Editing a nanobody against a Nibrella DUF7683 domain

The starting design is a 120-residue nanobody that sits against the strands of a DUF7683 domain-containing protein from Nibrella, whose sequence here may cover just one domain. Nothing has been measured: the structures, and every outcome below, are computed predictions.

Target: MNTNVREYAVRRVVTVFDKDTEEFITFFTLQNFTLHEYIYWFDVPQDDPFMYDFYEISPVNAHIMADEDILFDFDRNIYYVECSQVVEMYE

Starting nanobody: QVQLQESGGGLVQAGGSLRLSCAASGSTSSILATGWYRQAPGKEREQVAGISRDGYTYYADSVKGRFTISRDNDTVYLQMNSLKPEDTAVYYCAAFLYAEGGGRRAVFYWGQGTQVTVSS

Modelled complex:
Amino acid sequence: MNTNVREYAVRRVVTVFDKDTEEFITFFTLQNFTLHEYIYWFDVPQDDPFMYDFYEISPVNAHIMADEDILFDFDRNIYYVECSQVVEMYE
Amino acid sequence: QVQLQESGGGLVQAGGSLRLSCAASGSTSSILATGWYRQAPGKEREQVAGISRDGYTYYADSVKGRFTISRDNDTVYLQMNSLKPEDTAVYYCAAFLYAEGGGRRAVFYWGQGTQVTVSS
């Protein structure tokens, strides 16, 4: 058993979708991601211990991203914290 | 699968201009946004600019007014004007998409990077 499990090559992002059309608008790369703090505020279930699924940002949990340069408008948009795989393609 | 190829880097004097290109190939219709990132020696890679499929653009404060991102079909450009020595870095193109298959799987594809060196 590997007791020293670590987050693999991923980037944590905030994705933005239009609330009415459900279309993707943009994303932001999180500069300050702390796994334990995010698990707590997003109530991440124990079967996702590295928070690899996507989770909706709401007024209840948005404050943990106060040091990110993101202006939330929950009346117009839906926001998620997501985990993105990093894939590099070399010639 | 998406492949990205950057070009247009080089050596330029301060105050000069360069235009970077990022040509995408493969499953390019899946791309939701393309961005430029840069990494200077000893620093973390930072997002410099981005453009979404719908045309929304982002610029880091350090480059606003000097850099312009644009897209023509599968090629994304970064026009860099009024270059400063602190802009010296390897510039990377990255594409963001959801991979096909079951579930929601966010993916970044990255190019190999192109060096920009701005001499004082």
């Amino acid at each position: 058993m590997n007791t020293n499990v670590r987050e693999y090559a991923v980037r944590r992002v905030v994705t933005v979708f239009d609330k009415d059309t459900e279309e993707f608008i943009t994303f932001f790369t999180l500069q300050n991601f702390t796994l334990h703090e995010y698990i707590y505020w997003f109530d991440v279930p124990q079967d996702d211990p590295f928070m690899y699924d996507f989770y909706e940002i709401s007024p209840v949990n948005a404050h943990i991203m106060a040091d990110e340069d993101i202006l939330f408008d929950f009346d117009r948009n839906i926001y998620y914290v997501e985990c993105s795989q990093v894939v590099e393609m070399y010639e | 699968q998406v492949q990205l190829q950057e070009s247009g880097g080089g050596l330029v004097q301060a105050g000069g201009s360069l235009r970077l290109s990022c040509a995408a190939s493969g499953s390019t219709s899946s791309i939701l946004a393309t961005g430029w990132y840069r990494q200077a020696p000893g620093k973390e890679r930072e997002q410099v600019a981005g453009i979404s499929r719908d045309g929304y653009t982002y610029y880091a404060d350090s480059v606003k007014g000097r850099f312009t991102i644009s897209r023509d079909n599968d090629t994304v450009y970064l026009q860099m004007n009024s270059l400063k020595p602190e802009d010296t870095a390897v510039y990377y193109c990255a594409a963001f998409l959801y991979a096909e298959g079951g579930g929601r799987r966010a993916v970044f594809y990255w190019g190999q990077g192109t060096q920009v060196t701005v001499s004082s």

Numbering runs sequentially along each chain, not by an antibody scheme. In the model, the nanobody's CDR3 residues A106 and F108 and framework residue W110 form backbone hydrogen bonds with target Q85, V87 and M89, much like an added strand. CDR1 and CDR3 side chains cover target F24 and F27, while CDR2 lies beside target I25. All edits are to the nanobody, and each trial is built on and compared with the running best, initially this design.

Trial 1 is L32M+Y98S. L32 in CDR1 rests on target F24, and Y98 in CDR3 lies against target F17 and hydrogen-bonds to target E82. The pair is predicted to be strongly deleterious, leaving no reliable binding pose. Serine probably cannot replace tyrosine's ring or reach, though the methionine may share the blame.

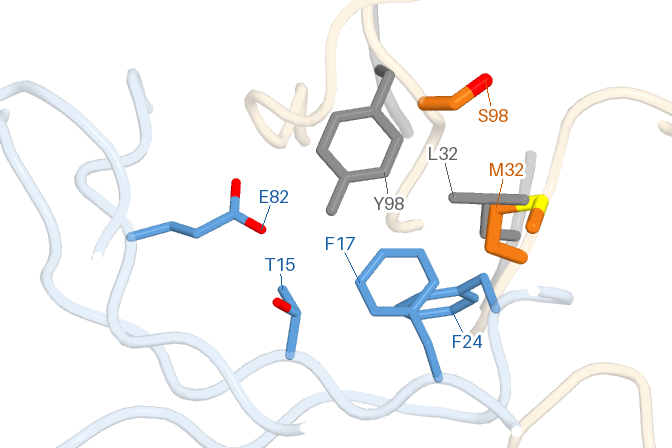
L32M+Y98S near target F17, F24 and E82, with old side chains gray, new ones orange and target residues blue. In every panel, a dashed line is a polar contact in that particular model; the text counts only contacts that most of the models share.

Trial 2 is F108L, in CDR3. The phenylalanine contacts target R11, V13, F27 and S84, and its backbone pairs with target Q85 and V87. The prediction is strongly deleterious, and the model cannot place the nanobody with confidence. Leucine is still hydrophobic but smaller, so it may fill this site less well in the present setting.

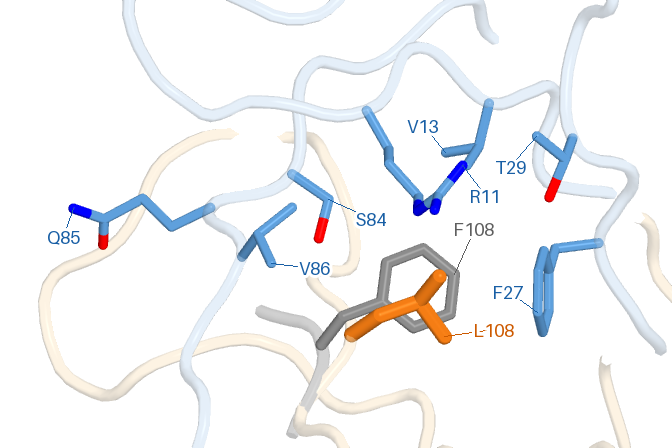
F108L laid onto the earlier pose, beside target R11, V13, F27 and S84.

Trial 3, L32F+F108D, changes both the leucine on target F24 and the ring beside target V13 and F27. Together they are predicted to be highly deleterious, with no dependable pose. Burying a charge among nonpolar side chains is a likely cost, but the bulkier residue 32 is not tested alone.

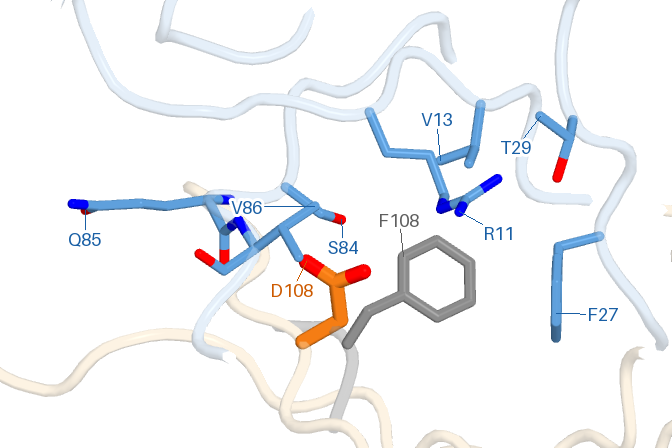
F108D among target R11, V13, F27 and S84.

Trial 4 is F108Y, adding a hydroxyl to the ring that meets target R11, V13, F27 and S84. This is predicted to be strongly deleterious, and the pose becomes uncertain. The site may lack room or a partner for the hydroxyl.

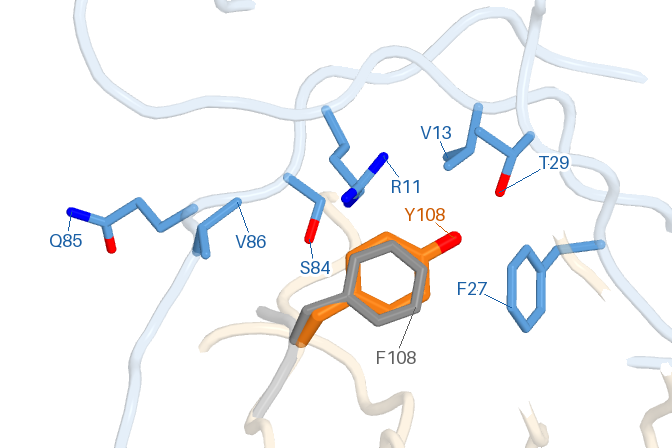
F108Y laid onto the earlier pose, near target R11, V13 and F27.

Trial 5 is F96W+R104F, both in CDR3. F96 covers target T15, F24 and F27, while R104 lies along target F17, F54 and Y80 and forms a salt bridge with target E82. The combination is predicted to be deleterious and gives no trustworthy pose. Crowding by tryptophan or loss of the salt bridge could each account for it.

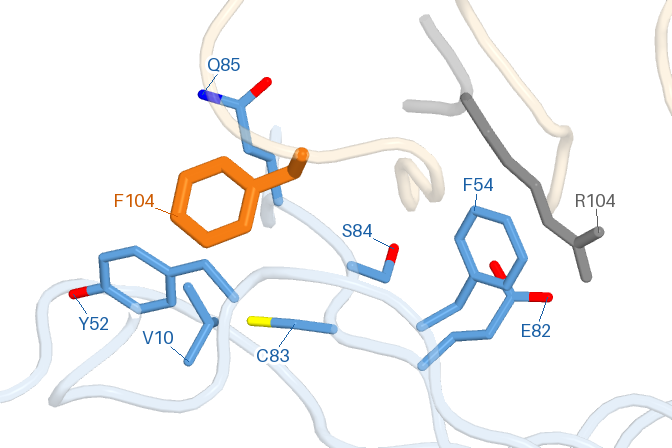
R104F laid onto the earlier pose, near target F54 and E82.

Trial 6, F108Q, puts an amide in place of the ring touching target V13 and F27. A large deleterious effect is predicted, with no settled pose. Even without a charge, a polar side chain seems a poor match for these neighbours.

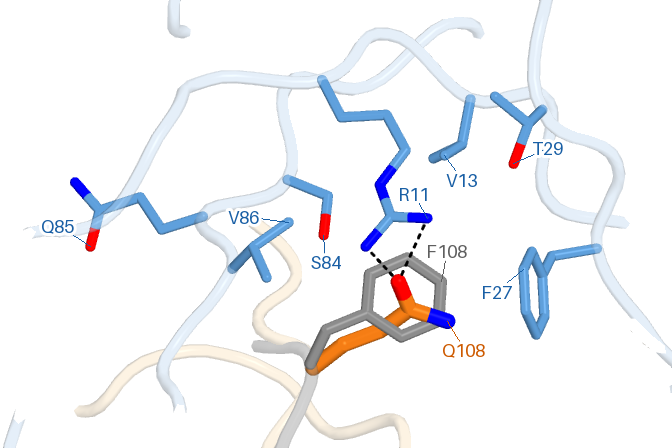
F108Q beside target R11, V13, F27 and S84.

Trial 7 is L32I, at the CDR1 contact with target F24. The edit is predicted to be deleterious, and confidence in the pose is lost. Isoleucine branches closer to the backbone, which might disturb the loop, but no contacts are available to confirm that.

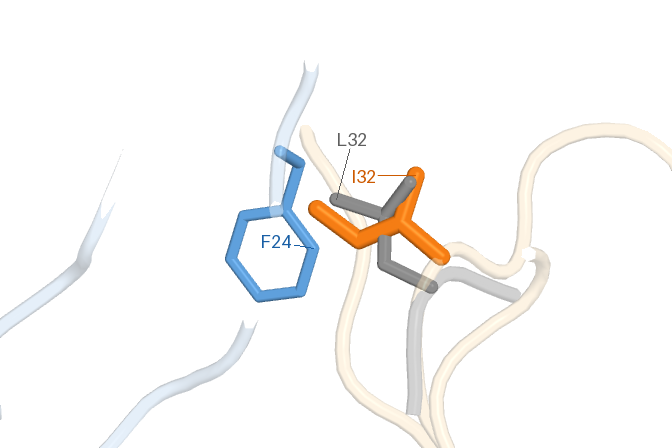
L32I next to target F24.

Trial 8 is A33G, removing a CDR1 methyl group that touches target F24 and F27. It is predicted to be beneficial and joins the running best. Glycine only grazes target F27, while framework Q47 gains contact with target F28. Perhaps the extra room or flexibility lets the nanobody settle differently.

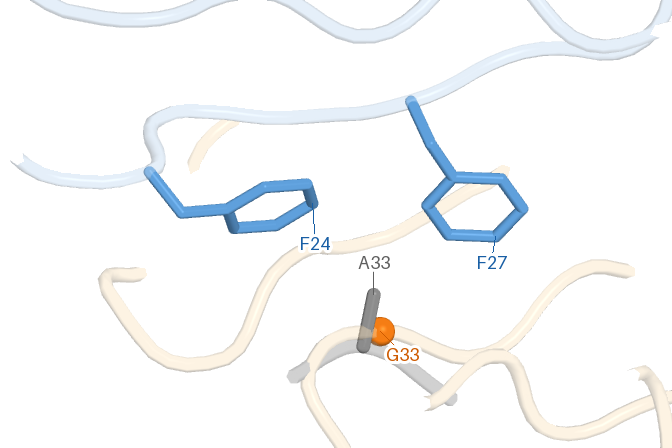
A33G beside target F24 and F27.

Trial 9 is Y58N+F108L. Y58 in CDR2 leans on target F28, and F108 now contacts target V13, F27 and S84. The pair is predicted to be beneficial, so the running best becomes A33G+Y58N+F108L. N58 stays against target F28 and adds a hydrogen bond to target T26. L108 touches target R11, F27 and S84 and keeps the backbone pairing, while W110 picks up target E88. The new hydrogen bond may help, but neither edit is isolated here. Since F108L alone was unfavorable in the starting design, its effect may depend on G33, N58 or both.

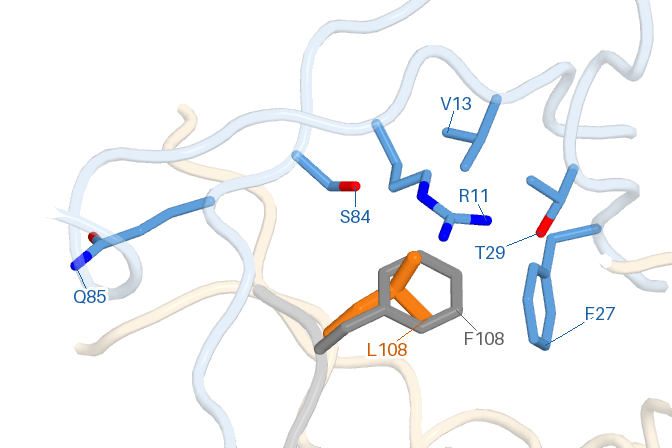
F108L among target R11, V13, F27 and S84.

Trial 10 is Y98I+R104S. Both original residues touch target F17 and bond to target E82, and R104 also meets target F54. The predicted effect is strongly deleterious, with no convincing pose. Stripping both partners from target E82 is a plausible cause, as is reduced cover for its aromatic neighbours.

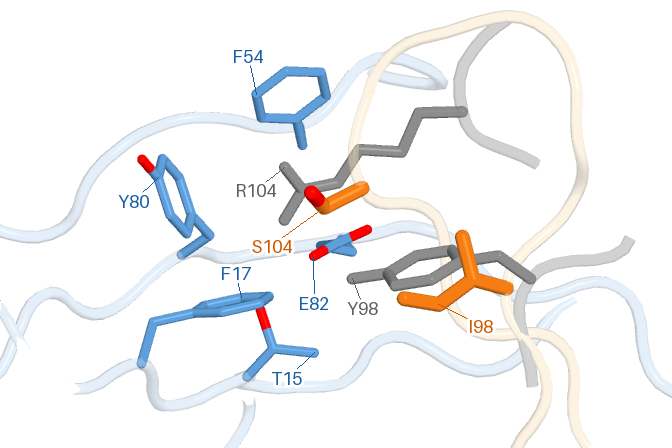
Y98I+R104S laid onto the earlier pose, near target F17, F54 and E82.

Trial 11 is Y56N, at a CDR2 tyrosine resting on target I25 and T26. This is predicted to be neutral, and Y56 stays. Asparagine still touches target I25 and hydrogen-bonds to target E23, while framework Y37 gains packing against target T29. The new contacts may roughly offset the lost ring.

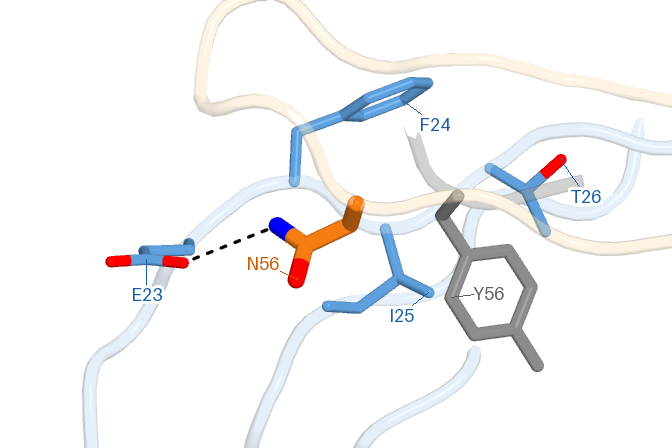
Y56N beside target E23, I25 and T26.

Trial 12 is G33D, where the glycine only brushes target F24 and F27. The edit is predicted to be severely deleterious, and no pose holds up. Aspartate would add bulk and charge against aromatic rings, at a spot that already seems to prefer glycine to alanine.

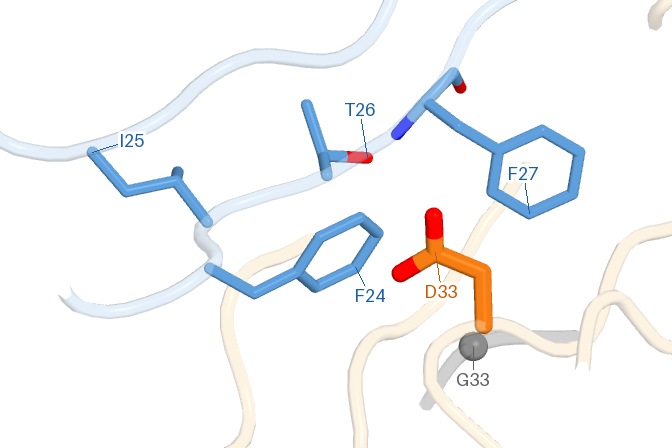
G33D laid onto the earlier pose, near target F24 and F27.

Trial 13 is R104W+A106E. R104 contacts target F17 and F54 and pairs with target E82, while A106 sits on target S84 and bonds to the backbone of target Q85. The result is predicted to be strongly deleterious, without a reliable pose. Removing a positive charge and adding a negative one near target E82 is probably unfavorable, and either larger side chain could also clash.

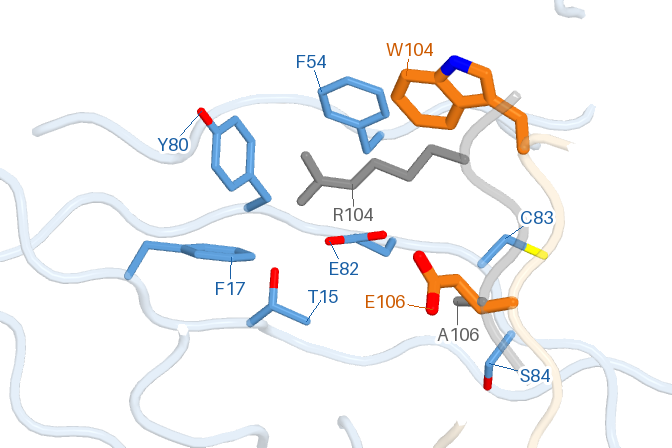
R104W+A106E laid onto the earlier pose, near target F54, E82 and S84.

Trial 14, R104S+L108D, replaces the salt bridge partner of target E82 and the leucine against target R11, F27 and S84. A strongly deleterious effect is predicted, and the placement is again uncertain. Nearby target R11 apparently does not make up for the lost salt bridge and nonpolar packing, whose costs cannot be separated.

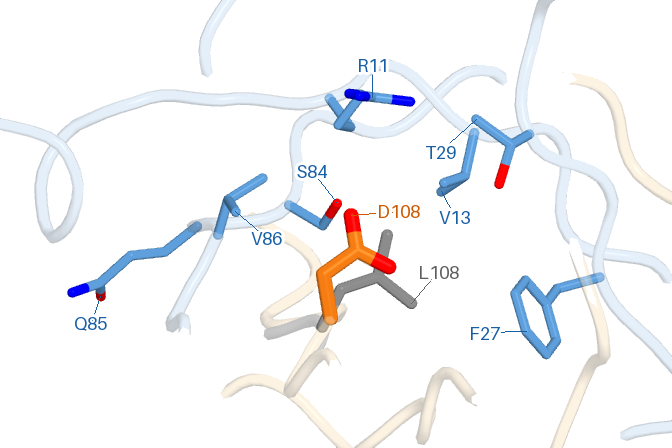
L108D laid onto the earlier pose, near target R11, F27 and S84.

Trial 15 is N58D. The asparagine hydrogen-bonds to target T26 and touches target F28. Its replacement is predicted to be strongly deleterious, with no credible pose. The shapes are nearly identical, so the likely problem is the new charge or the loss of the amide's hydrogen bond donor.

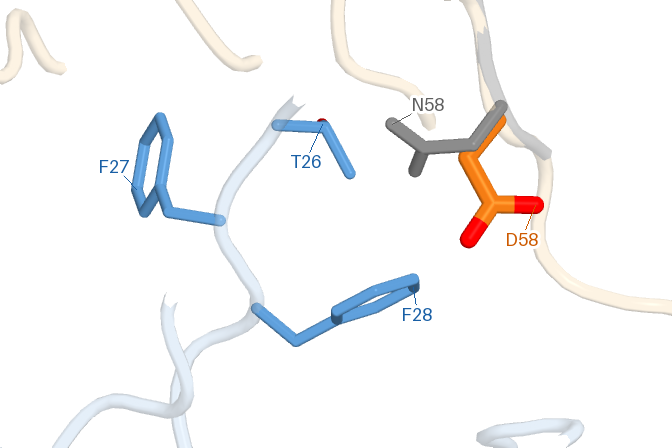
N58D laid onto the earlier pose, beside target T26 and F28.

Trial 16 is D54G, at a CDR2 aspartate lying close to the likewise negative target E23. It is predicted to be beneficial and is carried forward. Glycine makes no consistent target contact, so the gain probably comes from relieving repulsion, perhaps helped by a freer backbone.

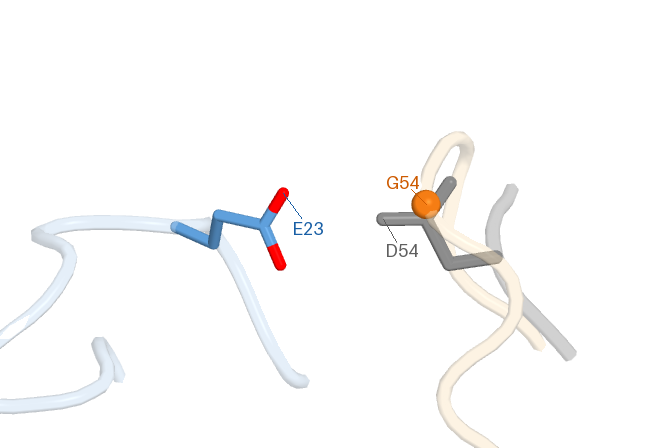
D54G near target E23.

Trial 17 is L32I+Y109I. L32 rests on target F24, and Y109 in CDR3 on target V87. The pair is predicted to be deleterious and is dropped. Each isoleucine keeps its predecessor's partner, so the contacts do not explain the loss, though L32I was also unfavorable alone.

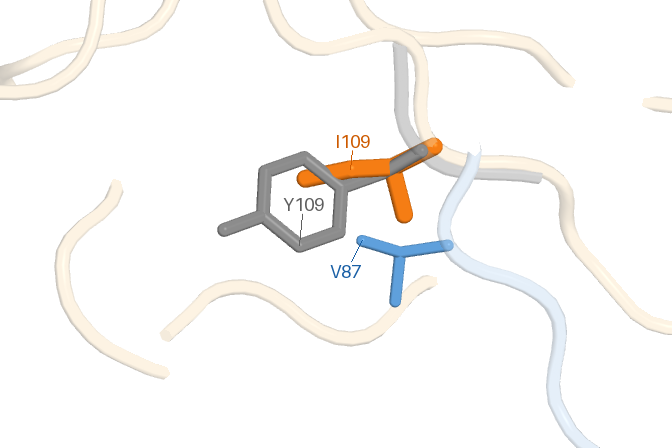
Y109I against target V87.

The best design overall is A33G+D54G+Y58N+F108L. It is predicted to be a large improvement on the start, although its modelled interface is only moderately confident.

Final nanobody: QVQLQESGGGLVQAGGSLRLSCAASGSTSSILGTGWYRQAPGKEREQVAGISRGGYTNYADSVKGRFTISRDNDTVYLQMNSLKPEDTAVYYCAAFLYAEGGGRRAVLYWGQGTQVTVSS

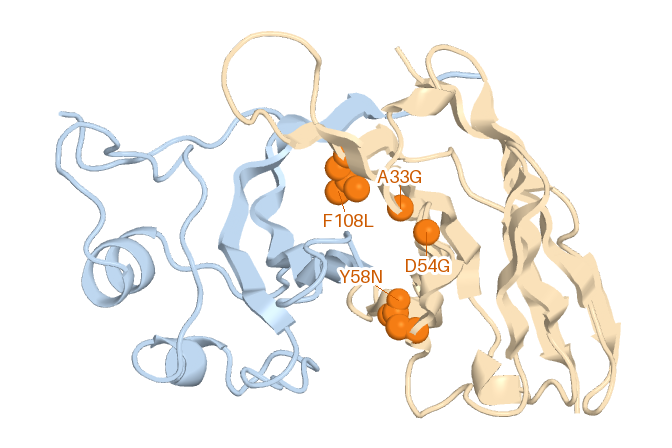
The whole final complex, with the target pale blue, the nanobody pale orange and side chains that differ from the start as orange spheres.

For this target, the predictions favor keeping the backbone pairing of nanobody positions 106, 108 and 110 with target Q85, V87 and M89, and covering target F24 and F27 with hydrophobic side chains such as L32 and F96. Position 108 suits phenylalanine in the starting design and leucine alongside G33 and N58, while every variant with a polar group there fares poorly. Y98 and R104 look worth keeping around target F17, F54 and E82, as does Y109 on target V87, though each was only changed together with another residue.

Elsewhere the predictions favor glycine at nanobody positions 33 and 54, and a neutral amide at 58 facing target T26, while 56 accepts tyrosine or asparagine. They argue against isoleucine at 32 and, above all, against acidic side chains facing the target's aromatic patch or close to its E23.